# Mutating a minibinder against a green algal ferroxidase

The most distinctive residue at this site was a tryptophan on one of the target's strands, offering a broad aromatic surface for a binder to cover. The target was a Chlorophyta ferroxidase, possibly just one domain of it. All structures and binding outcomes here were computed, and none was measured.

Target sequence: MESVSEKMEAYVEENDVEGGDVEYSQGVLTVRLGPKGTFVVNKQTPNRQIWLSSPVSGPFRFDFASGRWVYHRDGRDLVRQLEEEVGGLVGAPLRLD

Starting binder, 81 residues: QSIRDILAEYGVINKKGDMVMPDPEDEKVIRNWPMLVPLLKQLEKEEKDPRYKFQVRLNIMFFEINRGWFAKKKKELEAQQ

The predicted pose of the binder on its target:
Amino acid sequence: MESVSEKMEAYVEENDVEGGDVEYSQGVLTVRLGPKGTFVVNKQTPNRQIWLSSPVSGPFRFDFASGRWVYHRDGRDLVRQLEEEVGGLVGAPLRLD
Amino acid sequence: QSIRDILAEYGVINKKGDMVMPDPEDEKVIRNWPMLVPLLKQLEKEEKDPRYKFQVRLNIMFFEINRGWFAKKKKELEAQQ
Repeated sequence: MESVSEKMEAYVEENDVEGGDVEYSQGVLTVRLGPKGTFVVNKQTPNRQIWLSSPVSGPFRFDFASGRWVYHRDGRDLVRQLEEEVGGLVGAPLRLD
Repeated sequence: QSIRDILAEYGVINKKGDMVMPDPEDEKVIRNWPMLVPLLKQLEKEEKDPRYKFQVRLNIMFFEINRGWFAKKKKELEAQQ
């Protein structure tokens, strides 16, 4: 999460995202993209789960499996989804791995 | 029936008593989220352990941030009857 937070912060700054702000505190990552919306990523330590609240696709619960955060219903990867959705809203490539 | 027992029935508290986030695609959660939020707020108010209070607050935040999504899904489910 800290690595994702750092890369997201650099991305928002590098692309001069209007209203852009990234905050990471107590396991909660908040990525504000101004009028484009806000992503919230919340790590649930007891269950090794991550909740994503996406302005694009809504809420998801990801489970940790084989070194990745995976959504059980379709197998999507949390990091990939963030790259696609944030990158799509901003209009510039995002890499978080 | 206690607040904790009700929350456990909806998968918001696990068998160990830990606060967890339910599956947002669970129809039981979608149909009943308007009842769950006030219960979570009351639990937060009564809880003395700051770590547990924070976890309860995160659950409340999750429902409130996604309020529009939950409301839409609930209407869709009700329309299927």

Initially, binder Met21 and Pro24, in a loop, and Phe62, on helix 3, lay against that tryptophan, Trp51. Binder Asp23 formed a salt bridge with target Arg73. A script chose each candidate's mutations and applied them to the working design, meaning the best binder so far.

## Methionine 21 to tryptophan, aspartate 26 to tyrosine

When we introduced these loop mutations, predicted binding held about steady. Trp21 kept methionine's contacts with target Gln44 and Trp51 and added a hydrogen bond to Gln44, while Tyr26, like the aspartate, only grazed target Arg73. The extra contact brought no clear benefit, and neither mutation was kept.

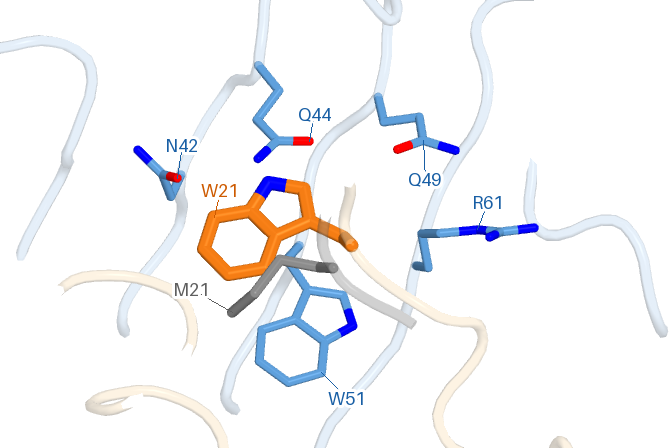
Methionine 21 to tryptophan near target Gln44, Trp51 and Arg61, with the old side chain gray, the new one orange and target residues blue. Only one of the repeated predictions is pictured each time, with dashes for its possible hydrogen bonds; the description keeps to bonds found in a majority of the models.

## Glutamate 25 to arginine

This variant's predicted affinity rose far above the working design's. Glu25 had simply rested against target Arg73. Arg25 instead hydrogen-bonded to the backbone of target Ser57 and Pro59 and lay against Phe60 and Tyr71, while binder Asp23 gained a hydrogen bond to Tyr71. Arginine's long reach and hydrogen-bond donors probably suited those backbone carbonyls. This became the working design.

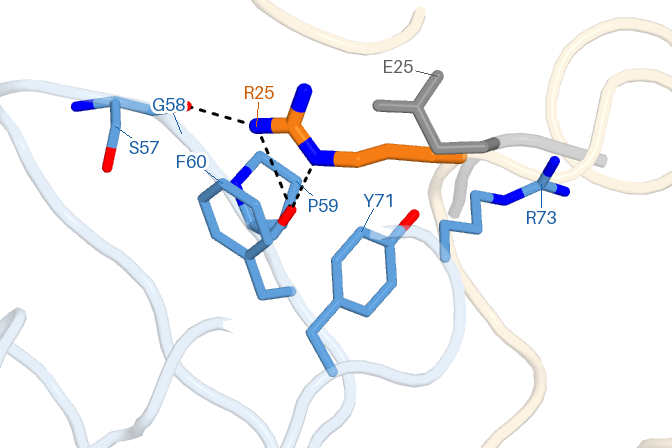
Glutamate 25 to arginine, with target Ser57, Pro59, Phe60, Tyr71 and Arg73.

## Aspartate 23 to glutamate, leucine 58 to glutamate

Following these mutations, the modelled complex showed essentially unchanged binding. Glu23 kept the hydrogen bond to target Tyr71 but lost the one to His72 and the Arg73 salt bridge. On helix 3, Glu58 hydrogen-bonded to target Asn42, which leucine had only brushed. Losses and gains may have cancelled, and the pair was dropped.

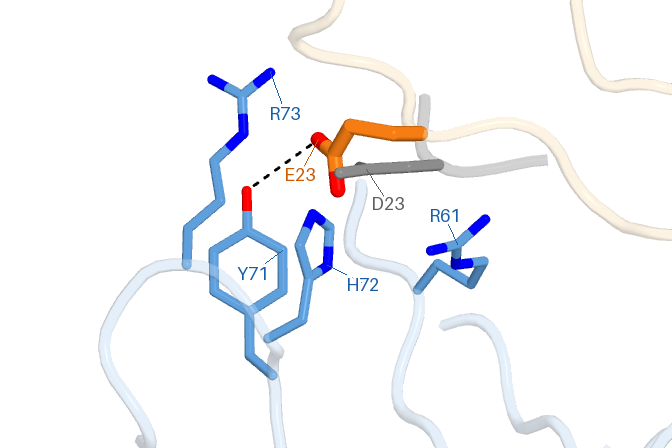
Aspartate 23 to glutamate beside target Tyr71, His72 and Arg73.

## Phenylalanine 62 to leucine, phenylalanine 63 to glutamate

As for this helix 3 pair, predicted binding suffered badly. Phe62 had covered target Val40, Asn42, Trp51 and Ser53, whereas leucine reached only Asn42 and Trp51. Glu63 gave up Phe63's contact with Trp51. Thinner packing around the tryptophan was a plausible cause, though neither mutation was tested alone.

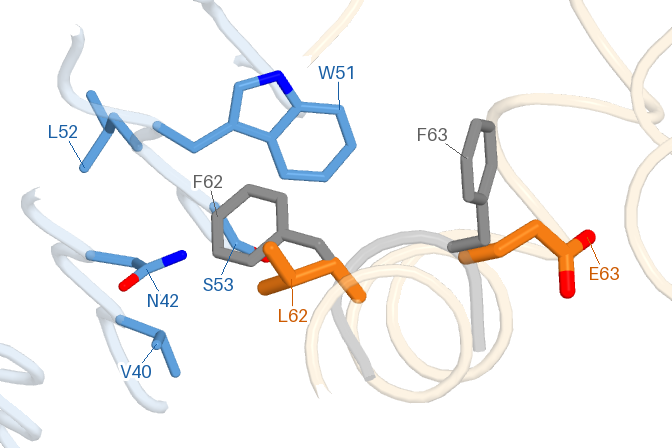
Phenylalanine 62 to leucine and phenylalanine 63 to glutamate, with target Val40, Asn42, Trp51 and Ser53.

## Asparagine 14 to alanine

With alanine installed, the design was predicted to be an inferior binder. Asn14, in a loop, had hydrogen-bonded to target Asn47, which a methyl group cannot do. That may have contributed, but the bond had also vanished in the double-glutamate candidate with no net penalty.

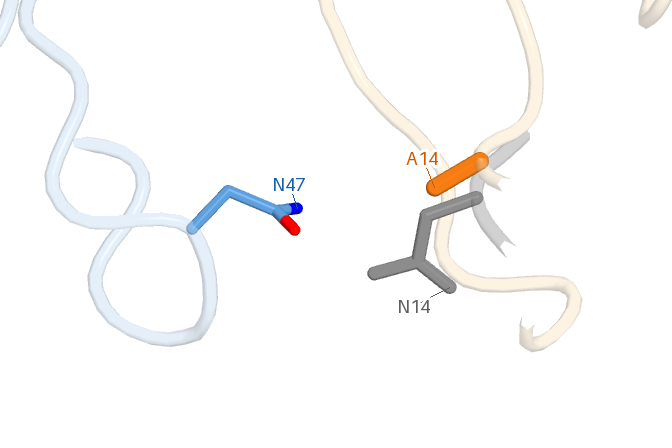
Asparagine 14 to alanine near target Asn47.

## Arginine 25 to asparagine, phenylalanine 62 to valine

The model said these mutations weakened the interface. The shorter Asn25 still bonded to the backbone of target Pro59 and found hydrogen bonds to Tyr71 and Arg73, but lost Ser57 and Phe60. Val62 touched only target Trp51. Lost reach at either position could have been responsible.

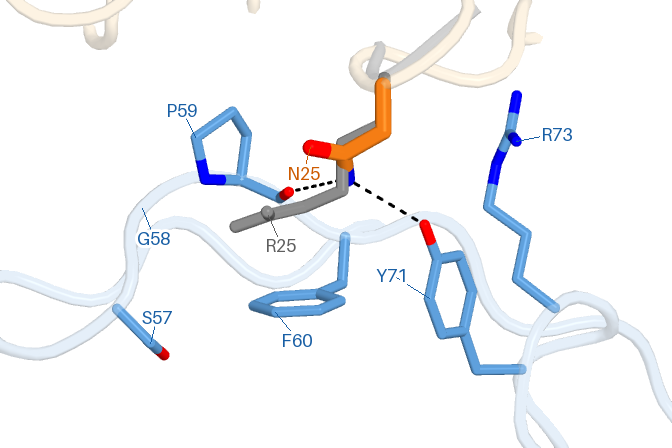
Arginine 25 to asparagine among target Ser57, Pro59, Phe60, Tyr71 and Arg73.

## Asparagine 59 to leucine

When we put leucine at this helix 3 position, expected binding stayed about the same. Asn59 had skimmed target Gln44 and Trp51, and leucine settled against Trp51. The added hydrophobic contact gave no clear advantage, so asparagine stayed.

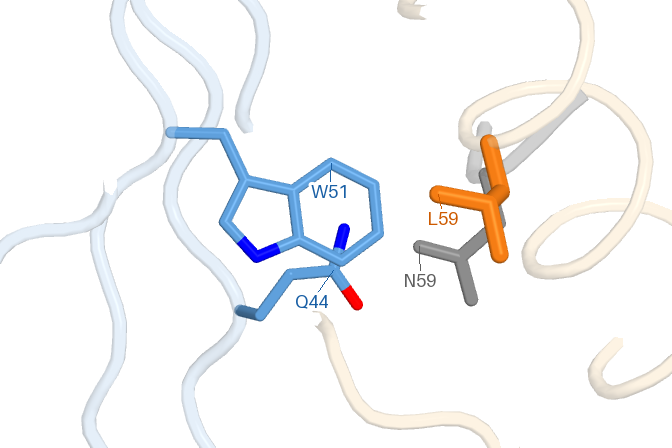
Asparagine 59 to leucine beside target Gln44 and Trp51.

## Methionine 21 to isoleucine, arginine 25 to methionine

This variant's computed affinity sank below the working design's. Ile21 preserved the backbone hydrogen bonds to target Gln49 and Arg61. Met25, which has no side-chain donors, lost arginine's bonds to target Ser57 and Pro59 and leaned on Arg73 instead. Position 25 looked the likelier culprit, although binder Pro24 also slipped off target Trp51 and Arg61.

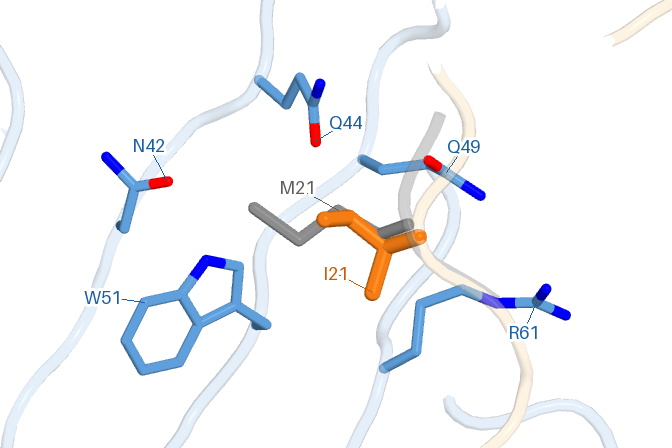
Methionine 21 to isoleucine, with target Gln44, Gln49, Trp51 and Arg61.

## Lysine 72 to arginine

Following this helix 3 mutation, the complex showed much the same predicted binding. Neither side chain made lasting contact with the target, and the positive charge was conserved. Lysine was retained.

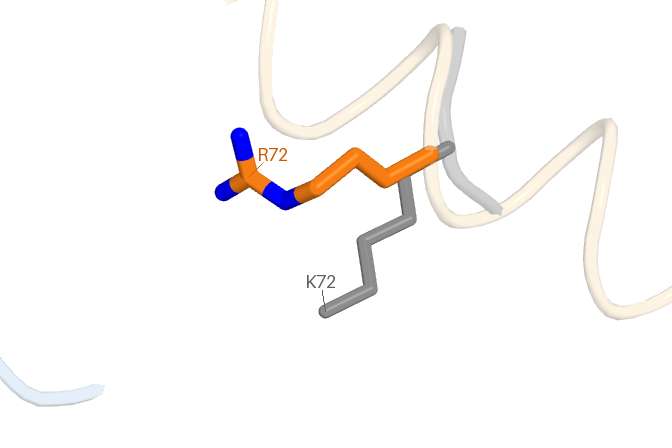
Lysine 72 to arginine, with no target residue near enough to draw.

## Leucine 58 to aspartate

In this candidate, modelled binding suffered. Leucine had lightly touched target Val28 and Asn42, while aspartate hydrogen-bonded to Gln44. Binder Pro24 also lost its packing on target Trp51 and Arg61. Charge alone was a doubtful explanation, since glutamate had been tolerated here in a double mutant, but aspartate is shorter and less comfortable in a helix.

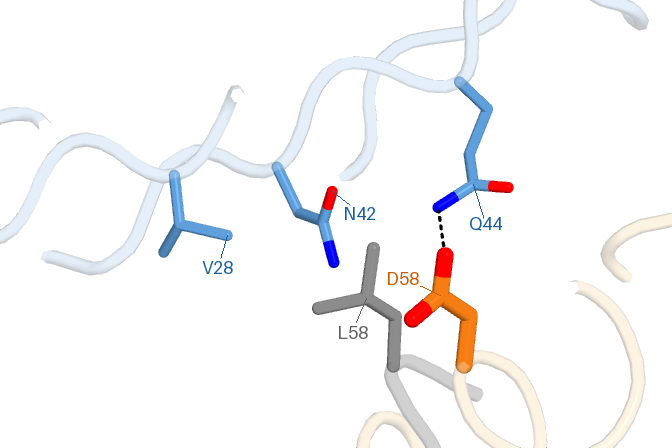
Leucine 58 to aspartate near target Val28, Asn42 and Gln44.

## Aspartate 23 to proline

With proline installed, the design was predicted to be a far poorer binder. Asp23 had hydrogen-bonded to target Tyr71 and His72 and paired with Arg73. The variant could not be placed reliably on the target, so its contacts were unknown. Proline removed the carboxylate and, sitting between binder Pro22 and Pro24, may also have forced the loop into another shape.

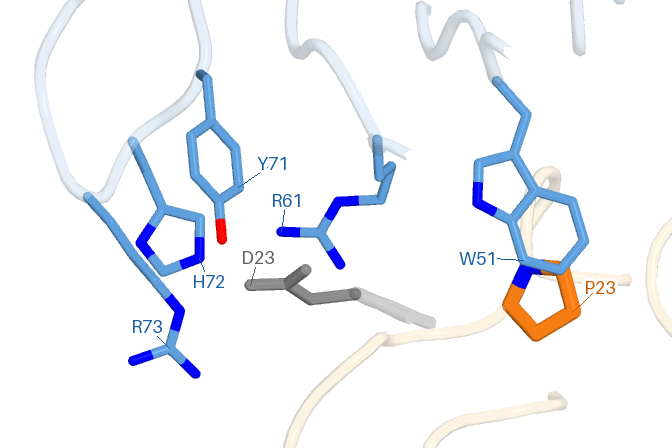
Aspartate 23 to proline, overlaid on the earlier design's pose, with target Tyr71, His72 and Arg73.

## Arginine 25 to leucine, glutamine 55 to isoleucine

The model said this pair greatly weakened the interface. Leu25 lay against target Tyr71 and Arg73 without arginine's hydrogen bonds, and binder Asp23 lost its hold on Tyr71. On helix 3, Ile55 hardly reached target Gln44, much like the glutamine. The contacts pointed toward position 25, without proving it.

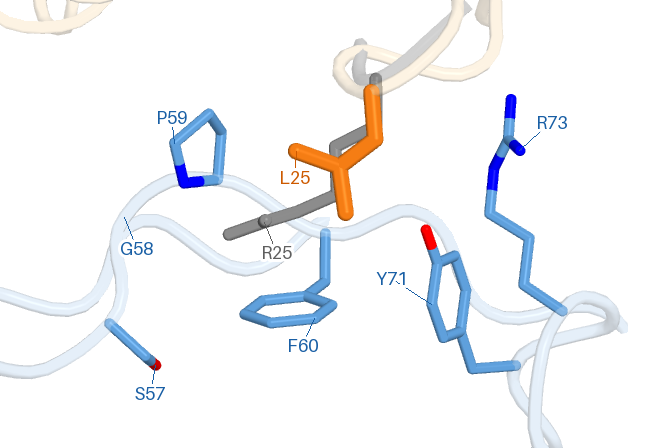
Arginine 25 to leucine, with target Ser57, Pro59, Tyr71 and Arg73.

## Methionine 21 to leucine, phenylalanine 62 to asparagine

When we introduced these mutations, we saw much tighter predicted binding. Leu21 kept the backbone bonds to target Gln49 and Arg61, and traded side-chain contact with Asn42 for Gln49 and Ile50. Asn62 covered less surface than phenylalanine but hydrogen-bonded to target Asn42 while still touching Trp51.

Binder Ile65 now met target Val40, and binder Phe70 met Trp51 and Pro59. A small polar residue may have satisfied Asn42 while letting helix 3 settle differently, but the credit could not be divided between the mutations. Both joined Arg25 in the working design.

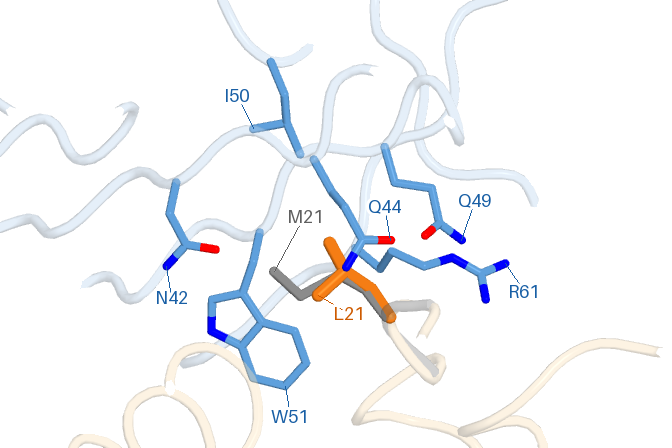
Methionine 21 to leucine among target Gln44, Gln49, Ile50, Trp51 and Arg61.

## Glutamine 55 to asparagine

This variant's predicted affinity stayed roughly level with the new working design's. Gln55 had brushed target Gln44 and Pro46, and the shorter amide rested against Gln44. This conservative mutation was not carried forward.

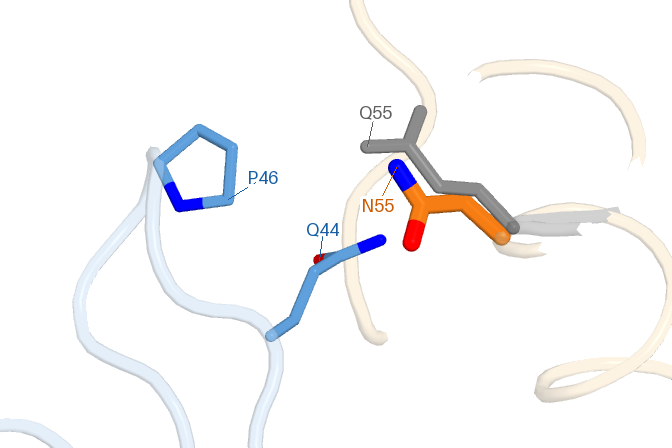
Glutamine 55 to asparagine near target Gln44 and Pro46.

## Arginine 25 to threonine, asparagine 62 to tryptophan

Following these mutations, the modelled complex showed severely impaired binding. Thr25 contacted only target Arg73, abandoning arginine's backbone partners. Trp62 spread over target Trp51, Leu52, Ser53 and Pro59 but lost the Asn42 hydrogen bond, and binder Leu21 came away from target Gln44 and Gln49. The larger ring evidently could not make up for the lost bonds, and may itself have shifted the fit.

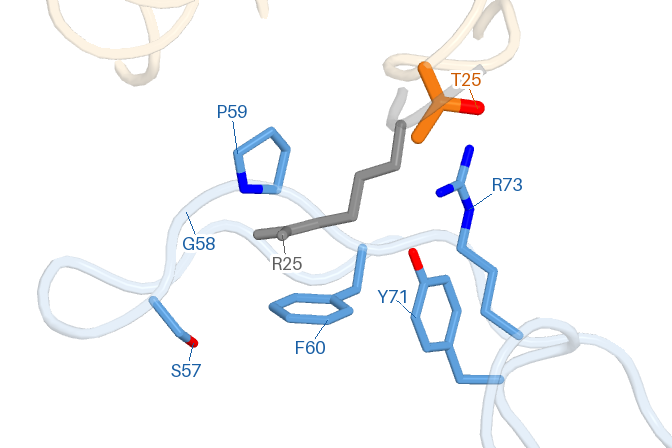
Arginine 25 to threonine, with target Ser57, Pro59, Phe60, Tyr71 and Arg73.

## Methionine 19 to isoleucine, asparagine 32 to aspartate

With this pair, computed binding was largely unaffected. The backbone hydrogen bond from loop position 19 moved from target Gln44 to Asn47, and position 32, on helix 2, stayed clear of the target. A backbone contact plausibly asked little of the side chain. Neither mutation was adopted.

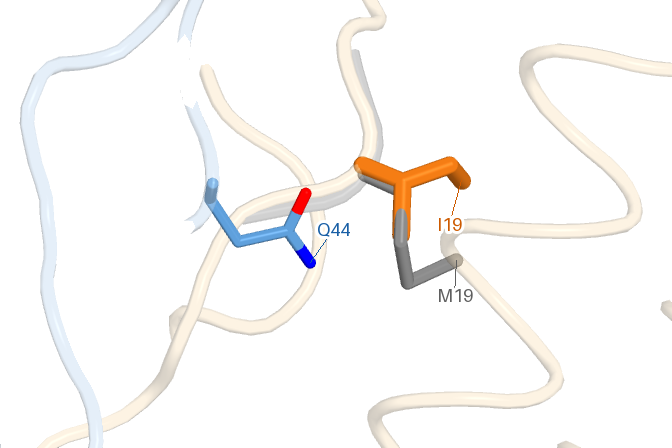
Methionine 19 to isoleucine beside target Gln44.

## Asparagine 59 to leucine, isoleucine 65 to leucine

With both leucines installed on helix 3, the design was predicted to be a much weaker binder. Leu59 gained contact with target Trp51, Leu65 touched target Val40 as isoleucine had, and binder Val20 lost contact with target Asn47. These modest shifts did not explain so large a drop.

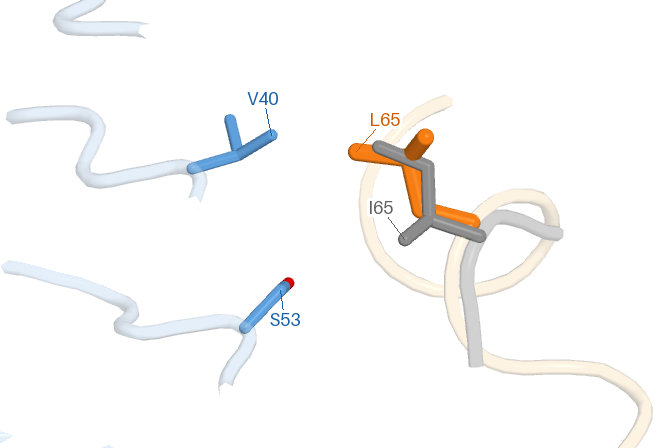
Isoleucine 65 to leucine near target Val40 and Ser53.

## Asparagine 59 to leucine, on the Leu21 and Asn62 background

The model said this mutation alone weakened the interface. Leucine again lay against target Trp51, where asparagine had no stable contact, so the contacts offered no reason. The same mutation had been neutral earlier, suggesting that its effect depended on its neighbours. The drop was smaller than with both leucines, implying that leucine 65 had added to that loss.

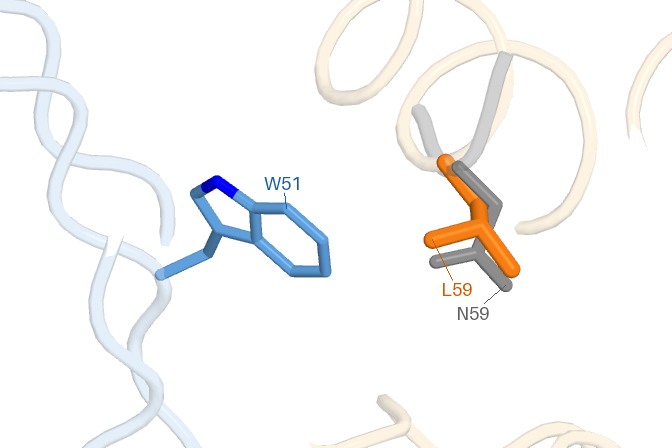
Asparagine 59 to leucine beside target Trp51.

## The best design

The best design carried methionine 21 to leucine, glutamate 25 to arginine and phenylalanine 62 to asparagine. It was predicted to bind far better than the starting design, with a confidently modelled interface.

Final sequence: QSIRDILAEYGVINKKGDMVLPDPRDEKVIRNWPMLVPLLKQLEKEEKDPRYKFQVRLNIMNFEINRGWFAKKKKELEAQQ

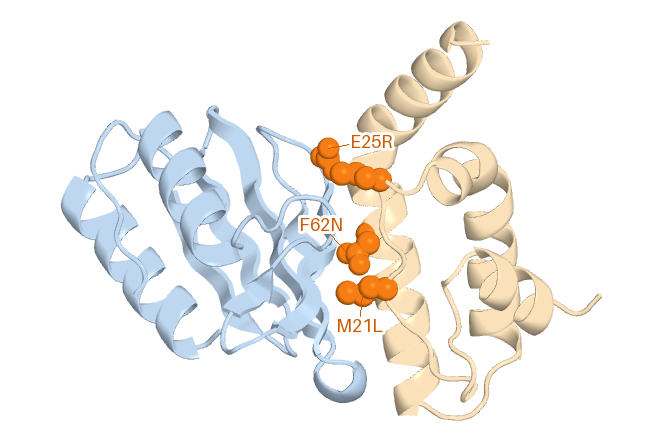
The whole final complex, with the target pale blue, the binder pale orange and side chains that differ from the start as orange spheres.

## What this target wanted

The predictions favored a loop that combined hydrophobic packing with well-placed hydrogen bonds. Binder Leu21, Pro22 and Pro24 covered target Trp51, with the backbone of position 21 bonded to Gln49 and Arg61. Position 23 suited an acidic residue beside target Tyr71, His72 and Arg73. The clearest preference was for arginine at 25, reaching the backbone of target Ser57 and Pro59. Every candidate that replaced it scored a predicted loss, though each carried a second mutation.

On helix 3, the predictions favored a small amide at 62, paired with leucine at 21, to bond with target Asn42. Binder Ile65 covered target Val40, Asn66 bonded to Ser53, and the aromatic Trp69 and Phe70 lay over Pro59, although these last three positions were never varied.

They disfavored proline at 23, aspartate at 58, alanine at 14, stripping both phenylalanines from 62 and 63 and, in the best design, leucine at 59, especially alongside leucine at 65. Extra hydrophobic contact with target Trp51 was not enough by itself to improve predicted binding.